Designing a minibinder against a Gene product 88 domain-containing protein

How can a small helical protein cover exposed hydrophobic side chains when charged groups lie right beside them? That was the problem posed by a Gene product 88 domain-containing protein from a marine sediment metagenome, where a methionine and a phenylalanine sat among lysines, an arginine and a glutamate.

The target sequence was: MNYLNTNSALKKDKIFKFSLPVKKTCKGAKECLKFCYATKGAYMVYKKTVDKAHARNFKFSKSMFFASRIVEEIDRRKIKIVRIHDCGDFYNQVYLNKWTEIAKNLPDTRFYAYTKSLQLDFKAFTRLPNTKIIQSFGGKHDDLIDFDKPHARVFNTDYELWARGYVDSSYSDLVALNTKSLFIGLTKH

The starting binder was: MSERERRIRALARAFVRAIARHYAKYGYTADPEDKRELEEQLAGLLREGASAEAVIRFLRERARREAVVGWDELMRDPEIQRLLREVARR

Here is the predicted structure of the unmutated complex.
């Protein structure tokens, strides 16, 4: 069974992702989450299939065998880069700790995540050399953002992003993953 | 199938049932296929004559690699303790 998939943007960079349902997992996000996906064209066309896959993943993330199954899949498929969530977030510390163990067991695989769940303890995860946590503005816990660590903002235009000194990662997550800058920018396009 | 093999499989299945029931209290799930795999691994250890201590080491390492909580409570579970005593009698 394969739990990691990709999309057109991530596939170009050979990045695989683990997607979760937004409503049940984005504890650090604000109220508007419930409407973000309802208006997106491709999501609206494939909503039923996408929702089933996310629900399956959420149930699986609660498995006492989750970490070993993800490690097996990454090894078998020779996956080199994992974005932990393109949809959804770390919903509790126990779940985050599973990804820490996965990353420990796969030192040759790179793991990264954008997260608004800043109330969680990421120290064990970020201590690993093959991991990166990018703190996302726009959630309930923006006051917890550590500006000495990677963080991301969404801008309306490329000009605003450049003017504020952010590195533009809109066209490839590899920019965000590889930059030494702590200031990671995304545009709404 | 021999009586010894029948006892080994029954013991392994009882361990898996008790382990899954314990972790369910913490909100964990376990699919039938995953439970079967753990049962096979435990049966293999028992077939090789593993001590209760060796069974504990195996289960502790799995709990660590899966990053599950509740290991200390599992070791205090009455059914798990009963099963470990049964292993020790072998």
């Amino acid at each position: 069974m394969n739990y990691l998939n990709t999309n057109s943007a991530l596939k170009k960079d050979k990045i695989f992702k683990f997607s979760l349902p937004v409503k049940k997992t984005c504890k650090g996000a604000k109220e508007c989450l419930k409407f973000c996906y309802a208006t997106k064209g491709a999501y609206m066309v494939y909503k039923k299939t996408v929702d089933k896959a996310h629900a399956r993943n959420f149930k699986f993330s609660k498995s006492m065998f989750f970490a070993s199954r993800i490690v097996e899949e990454i090894d078998r498929r020779k996956i080199k880069i994992v974005r932990i969530h393109d949809c959804g977030d770390f919903y509790n510390q126990v779940y985050l700790n599973k990804w820490t163990e996965i990353a420990k067991n796969l030192p040759d695989t790179r793991f990264y995540a954008y997260t608004k769940s800043l109330q969680l303890d990421f120290k064990a995860f970020t201590r690993l050399p093959n991991t990166k946590i990018i703190q996302s503005f726009g959630g309930k816990h923006d006051d917890l953002i550590d500006f000495d660590k990677p963080h991301a903002r969404v801008f309306n235009t490329d000009y605003e992003l450049w003017a504020r000194g952010y590195v533009d990662s809109s066209y490839s997550d590899l920019v965000a993953l590889n930059t030494k800058s702590l200031f990671i920018g995304l545009t709404k396009h | 199938m021999s009586e010894r093999e029948r006892r080994i499989r029954a013991l392994a299945r009882a361990f898996v049932r008790a382990i899954a029931r314990h972790y369910a209290k913490y909100g964990y799930t376990a699919d039938p296929e995953d439970k079967r795999e753990l049962e096979e691994q435990l049966a293999g250890l028992l077939r090789e004559g593993a001590s209760a201590e060796a069974v504990i080491r195996f289960l502790r390492e799995r709990a660590r690699r899966e990053a599950v909580v509740g290991w200390d409570e599992l070791m205090r579970d009455p059914e798990i303790q009963r099963l470990l005593r049964e292993v020790a009698r072998r």

Nothing was measured in a laboratory; all structures and outcomes were computed predictions. Each candidate was made from the best design so far, called the baseline, and compared with it.

The first candidate, Ala30Met+Glu33Arg, was predicted to bind better. In the binder's loop, methionine lay against target Met64 and Phe65, as alanine had. On helix 2, Glu33 had lacked a steady partner, whereas arginine hydrogen-bonded to target Tyr3 and rested against target Arg69 despite their like charges. Binder Ile19 also reached target Met64, and binder Asp34 bonded to target Ser63. Either edit could have been responsible, and both entered the baseline.

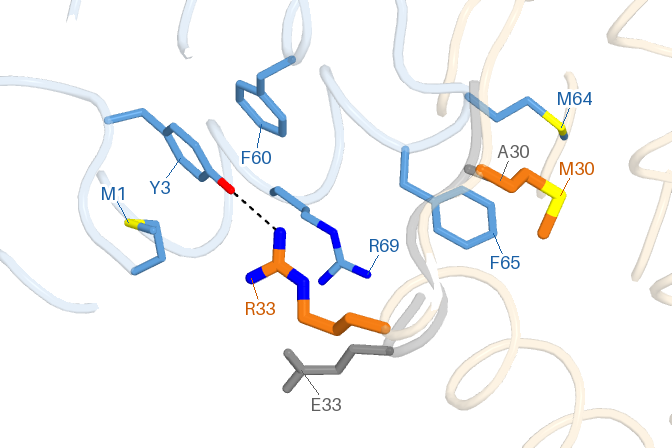
Ala30Met+Glu33Arg near target Tyr3, Met64, Phe65 and Arg69, with old side chains gray, new ones orange and target residues blue. Dashes in these pictures mark polar contacts in a single prediction; some don't hold up in repeat predictions, and the text doesn't count them.

With Arg62Gln+Val68Pro, predicted affinity decreased sharply. Binder Arg62 on helix 3 had covered target Phe65, and the loop residue Val68 had covered target Met64. No reliable pose emerged, so disruption of that hydrophobic cover was only a possible explanation.

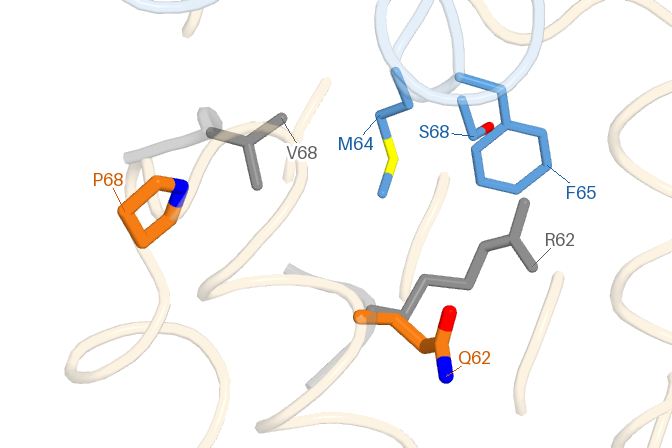
Arg62Gln+Val68Pro laid onto the earlier pose, beside target Met64, Phe65 and Ser68.

Tyr28Trp+Thr29Leu was predicted to bind far worse. In the binder's loop, Tyr28 had touched target Met64 and Val94, while Thr29 paired its backbone with those of target Lys62 and Met64. The bulkier replacements may have disturbed that pairing, but the candidate could not be placed with confidence.

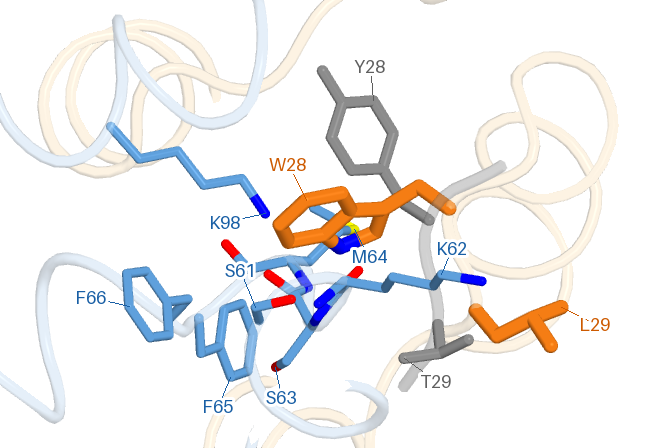
Tyr28Trp+Thr29Leu overlaid on the earlier pose, near target Lys62, Met64 and Lys98.

Asp34His+Arg64Lys was far inferior by the score. On binder helix 2, Asp34 had engaged target Ser63 and Phe65 and formed a salt bridge with Arg69; on helix 3, Arg64 had bridged to target Glu101. Losing the acid was a plausible cause, though the uncertain pose left this open.

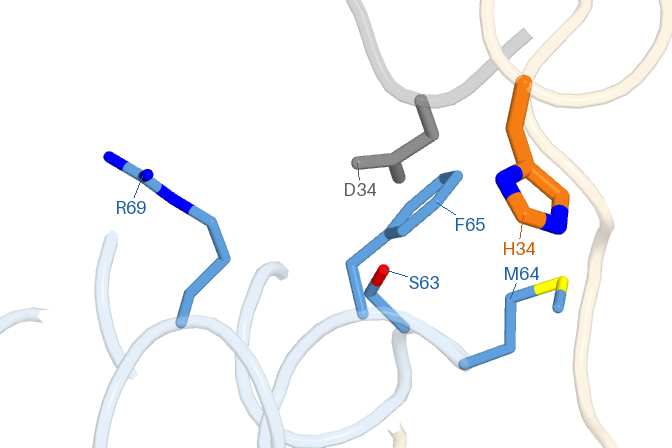
Asp34His with target Ser63, Met64, Phe65 and Arg69.

Ile19Val+Arg65Pro was predicted to weaken binding greatly. Ile19 on binder helix 1 had touched target Met64, while Arg65 on helix 3 only grazed the target. The binder adopted a different pose, in which neither new residue held a contact. Proline, lacking a backbone hydrogen-bond donor, may have distorted the helix.

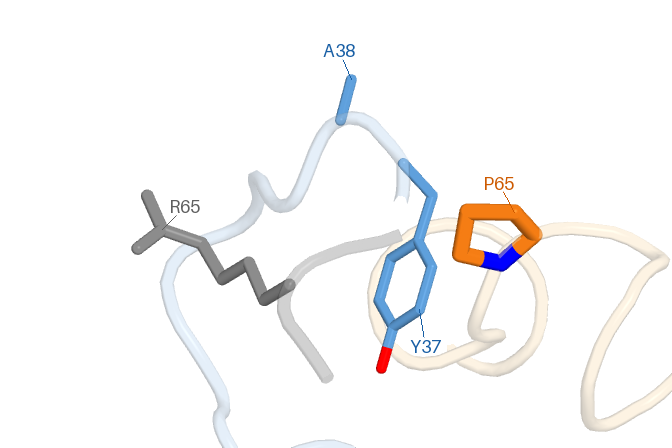
Arg65Pro near target Tyr37 and Ala38, with the old binder laid onto the new pose.

For Thr29Ser+Arg65Glu, predicted affinity was much lower, and no dependable pose was found. Serine could in principle have kept the binder loop's backbone bonds. The new glutamate might have been repelled by target Glu101, which Arg65 had brushed, but the contacts did not settle the cause.

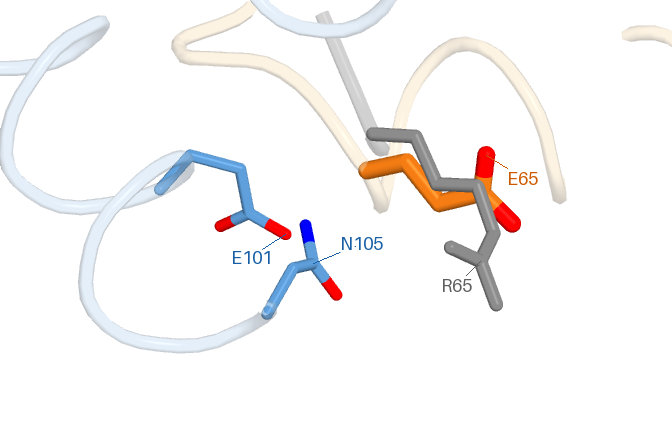
Arg65Glu placed on the earlier pose, beside target Glu101 and Asn105.

Ile19Met+Tyr23Val was predicted to bind worse. Both helix 1 positions still touched target Met64, and binder Arg62 gained a hydrogen bond to target Ser68. The contacts offered no clear explanation, although valine may have covered the methionine less fully than an aromatic ring.

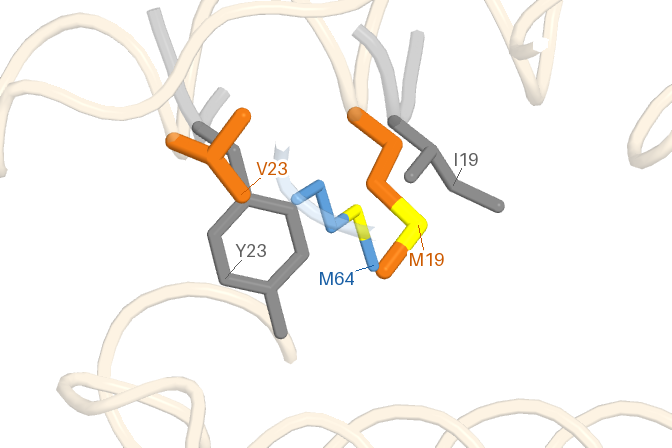
Ile19Met+Tyr23Val beside target Met64.

Glu37Ala+Arg62His decreased predicted affinity. Alanine removed a salt bridge from binder helix 2 to target Arg69. Histidine kept the contact with target Phe65 and added Met64, and binder Glu66 gained a bond to the backbone of target Phe66. The lost bridge may have outweighed these additions.

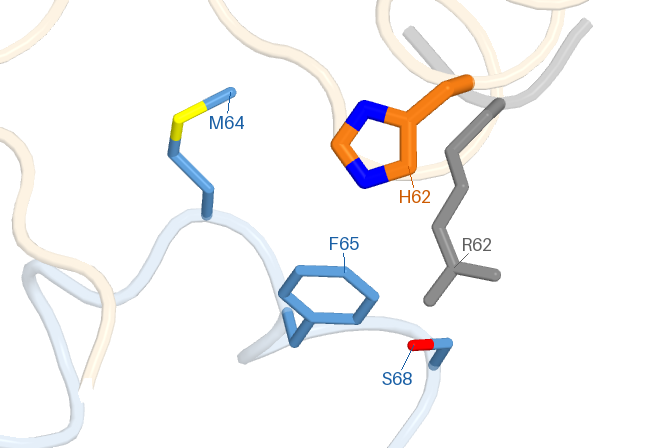
Arg62His with target Met64, Phe65 and Ser68.

With Tyr28Gln+Arg62Lys, predicted affinity increased. In the binder's loop, glutamine traded the ring's packing against target Met64 and Val94 for a hydrogen bond to target Lys98. Lysine lay against target Phe65 as arginine had. Binder Thr29 added a bond to the backbone of target Lys62, and binder Glu37 reached target Phe65. A slimmer polar residue may have let the loop settle, though neither edit was tested alone. Both were carried into the new baseline.

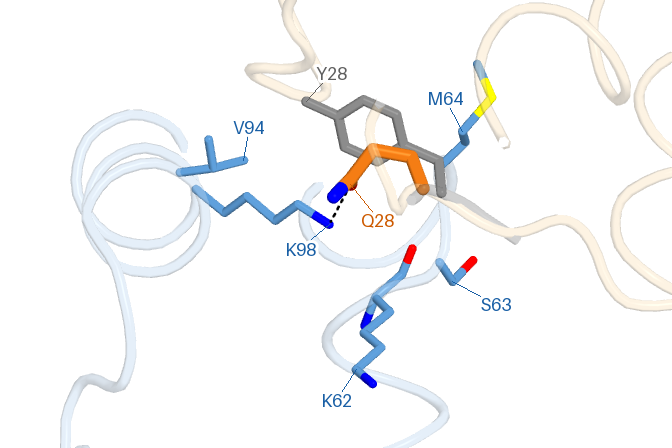
Tyr28Gln among target Lys62, Met64, Val94 and Lys98.

Arg33Tyr+Lys62Gly was predicted to bind much worse. Tyrosine lost the arginine's hydrogen bond to target Tyr3 and scarcely reached target Arg69. Glycine left no side chain to cover target Phe65, and its flexibility may also have loosened binder helix 3.

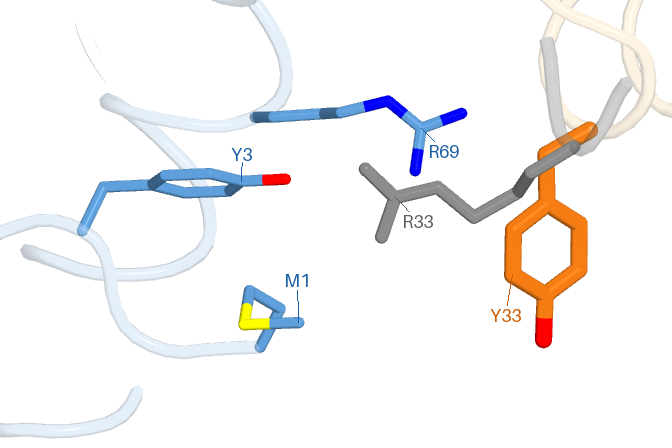
Arg33Tyr with target Met1, Tyr3 and Arg69.

For Ala20Val+Lys62Gln, predicted affinity was far lower. Position 20 on binder helix 1 had no lasting target contact before or after. Glutamine only skimmed target Phe65, and binder Glu37 lost its contact with that ring, although binder Met30 gained one. Poorer packing around the ring, or crowding by valine within the binder, could have contributed.

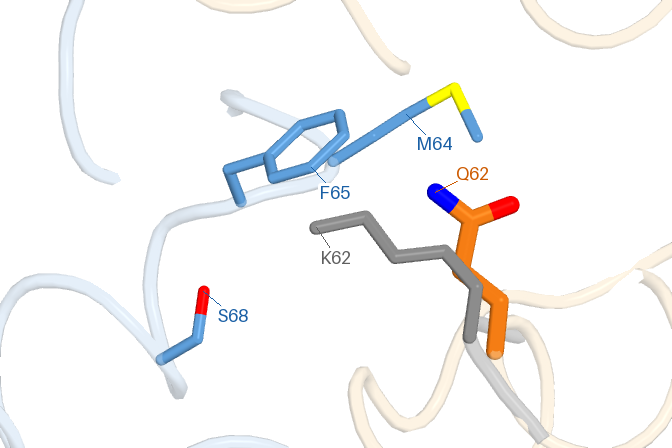
Lys62Gln beside target Met64, Phe65 and Ser68.

Glu66Arg+Ala67Leu was inferior by the score. Glu66 on binder helix 3 had hydrogen-bonded to the backbone of target Ala67 and Ser68. Arginine still bonded to Ser68 but brought positive charge near target Arg69. In the adjoining binder loop, alanine had fitted against target Asn97, Lys98 and Glu101, whereas leucine met target Ala67, Ser68, Val71 and Asn105. The pose shifted, perhaps to accommodate the larger residues.

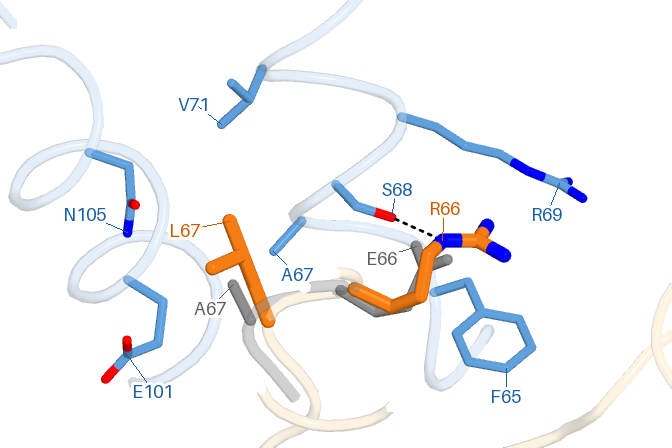
Glu66Arg+Ala67Leu near target Phe65, Ser68, Arg69 and Asn105, with the old binder laid onto the new pose.

Arg33Gly+Val69Leu was predicted to weaken binding substantially. Leucine turned the binder loop's glancing contact with target Val94 into fuller packing, but glycine gave up the bond to target Tyr3 and most contact with target Arg69. Those losses, or a less stable helix 2, may have dominated.

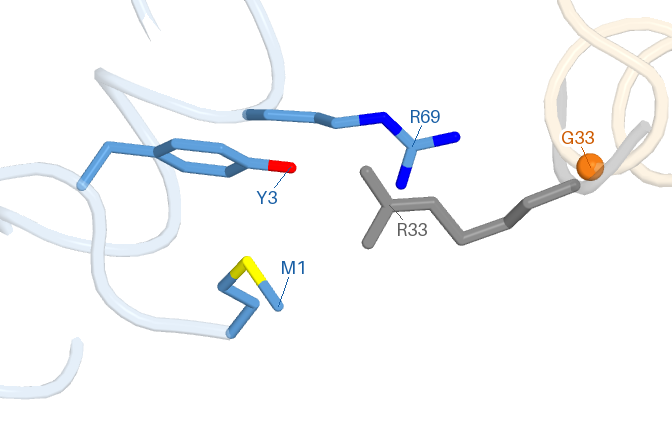
Arg33Gly near target Met1, Tyr3 and Arg69.

Tyr23Pro+Asp34Ala brought a large decrease in predicted affinity. The edits removed a ring that had lain against target Met64 and an acid that had engaged target Ser63 and Arg69. Proline may also have bent binder helix 1, but there was no trustworthy pose to inspect.

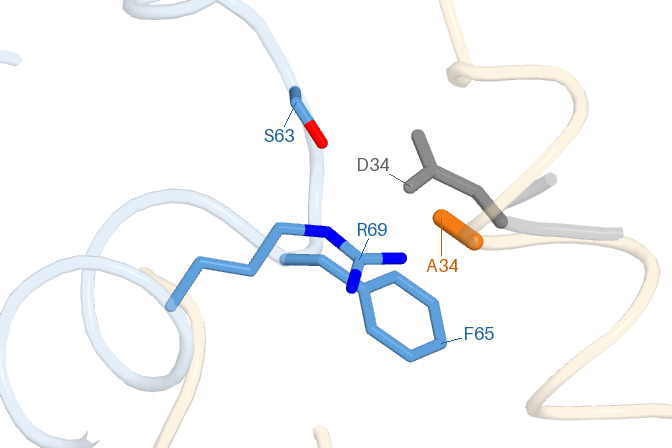
Asp34Ala laid onto the earlier pose, with target Ser63, Phe65 and Arg69.

Arg64Lys+Glu66Asp left predicted affinity about the same. Lysine lost the salt bridge to target Glu101, while aspartate preserved the hydrogen bonds to target Ala67 and Ser68. Binder Lys62 gained a bond to the backbone of target Met64. The bridge therefore seemed either dispensable or compensated for, and the baseline stayed as it was.

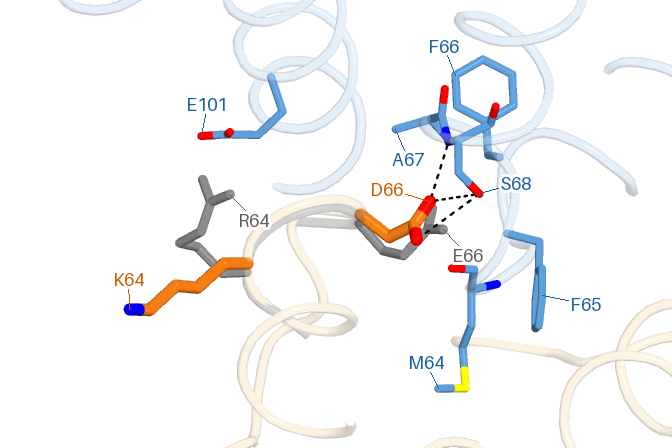
Arg64Lys+Glu66Asp with target Met64, Phe65, Ala67, Ser68 and Glu101.

Thr29Arg+Glu37Ile was far inferior by the score. Arginine kept the loop's backbone pairing but lost threonine's extra bond to target Lys62, and binder Gln28 let go of target Lys98. Isoleucine held neither of the glutamate's partners, target Phe65 and Arg69. A new bridge from binder Asp31 to that arginine apparently did not make up the difference.

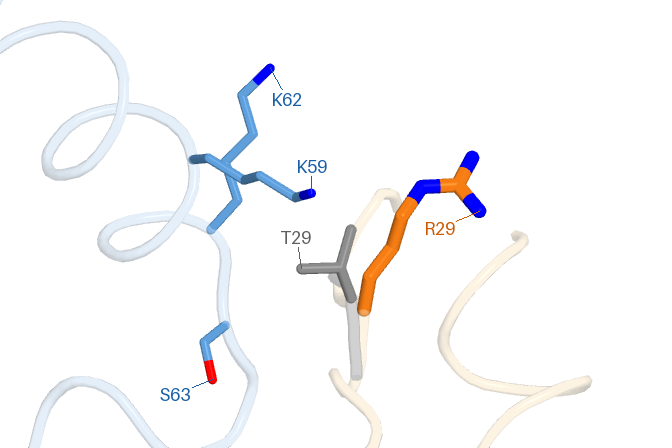
Thr29Arg beside target Lys59, Lys62 and Ser63.

With Gln28Phe+Glu37Arg, predicted affinity was lower. Phenylalanine replaced the hydrogen bond to target Lys98 with packing against target Met64, Val94 and Lys98. The charge reversal on binder helix 2 removed a salt bridge to target Arg69, a plausible cost even though binder Asp31 formed another.

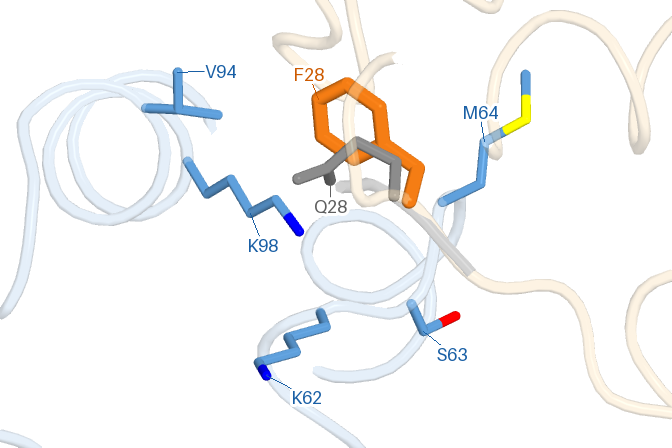
Gln28Phe among target Met64, Val94 and Lys98.

Glu37Met+Arg64Glu was predicted to bind far worse. Methionine still touched target Phe65 but could not form the bridge to target Arg69, which again paired with binder Asp31. Binder Glu64 made only faint contact with target Glu101, now a like charge. Losing both original bridges may have been the cause.

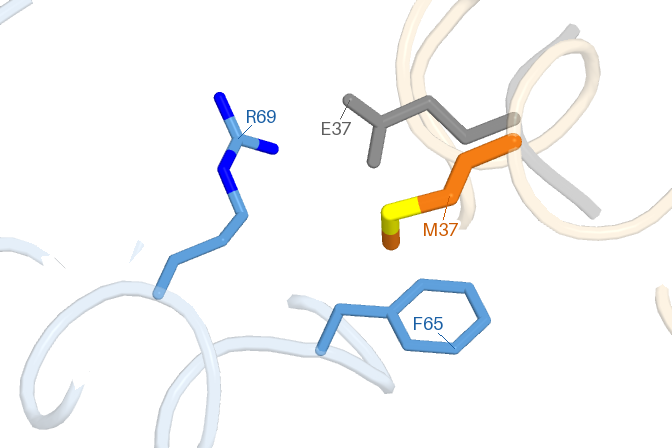
Glu37Met with target Phe65 and Arg69.

The best design overall carried Tyr28Gln+Ala30Met+Glu33Arg+Arg62Lys and was predicted to bind far better than the start, with a confidently modelled interface.

Its sequence was: MSERERRIRALARAFVRAIARHYAKYGQTMDPRDKRELEEQLAGLLREGASAEAVIRFLREKARREAVVGWDELMRDPEIQRLLREVARR

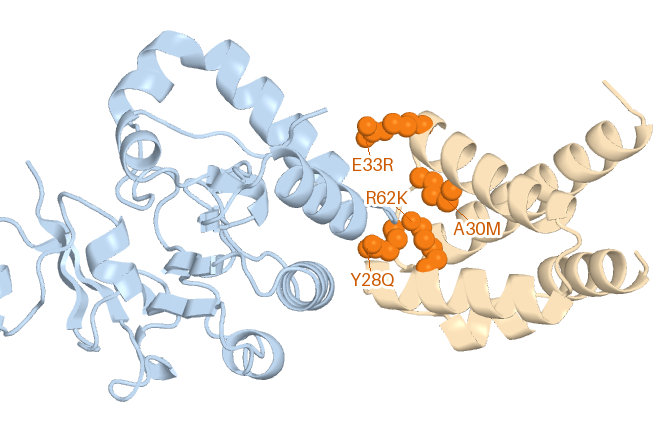
The final complex, with the target pale blue, the binder pale orange and side chains that differ from the start as orange spheres.

So what did this target want? The predictions favored nonpolar cover for target Met64, supplied by binder Ile19, Tyr23, Met30 and Val68, and a long side chain such as lysine at binder position 62 against target Phe65. Around that center they favored polar partners: binder Gln28 for target Lys98, binder Thr29 along the target backbone, binder Arg33 for target Tyr3, and acids at binder positions 34 and 37 for target Arg69. Either acid appeared to serve at binder position 66, bonding to target Ala67 and Ser68, with a small residue beside it at binder position 67.

The predictions disfavored proline or glycine in the binder's helices, removal or reversal of those acids, and bulky replacements at binder positions 28 and 29. Because every edit came with a partner, these preferences for individual positions remained inferences.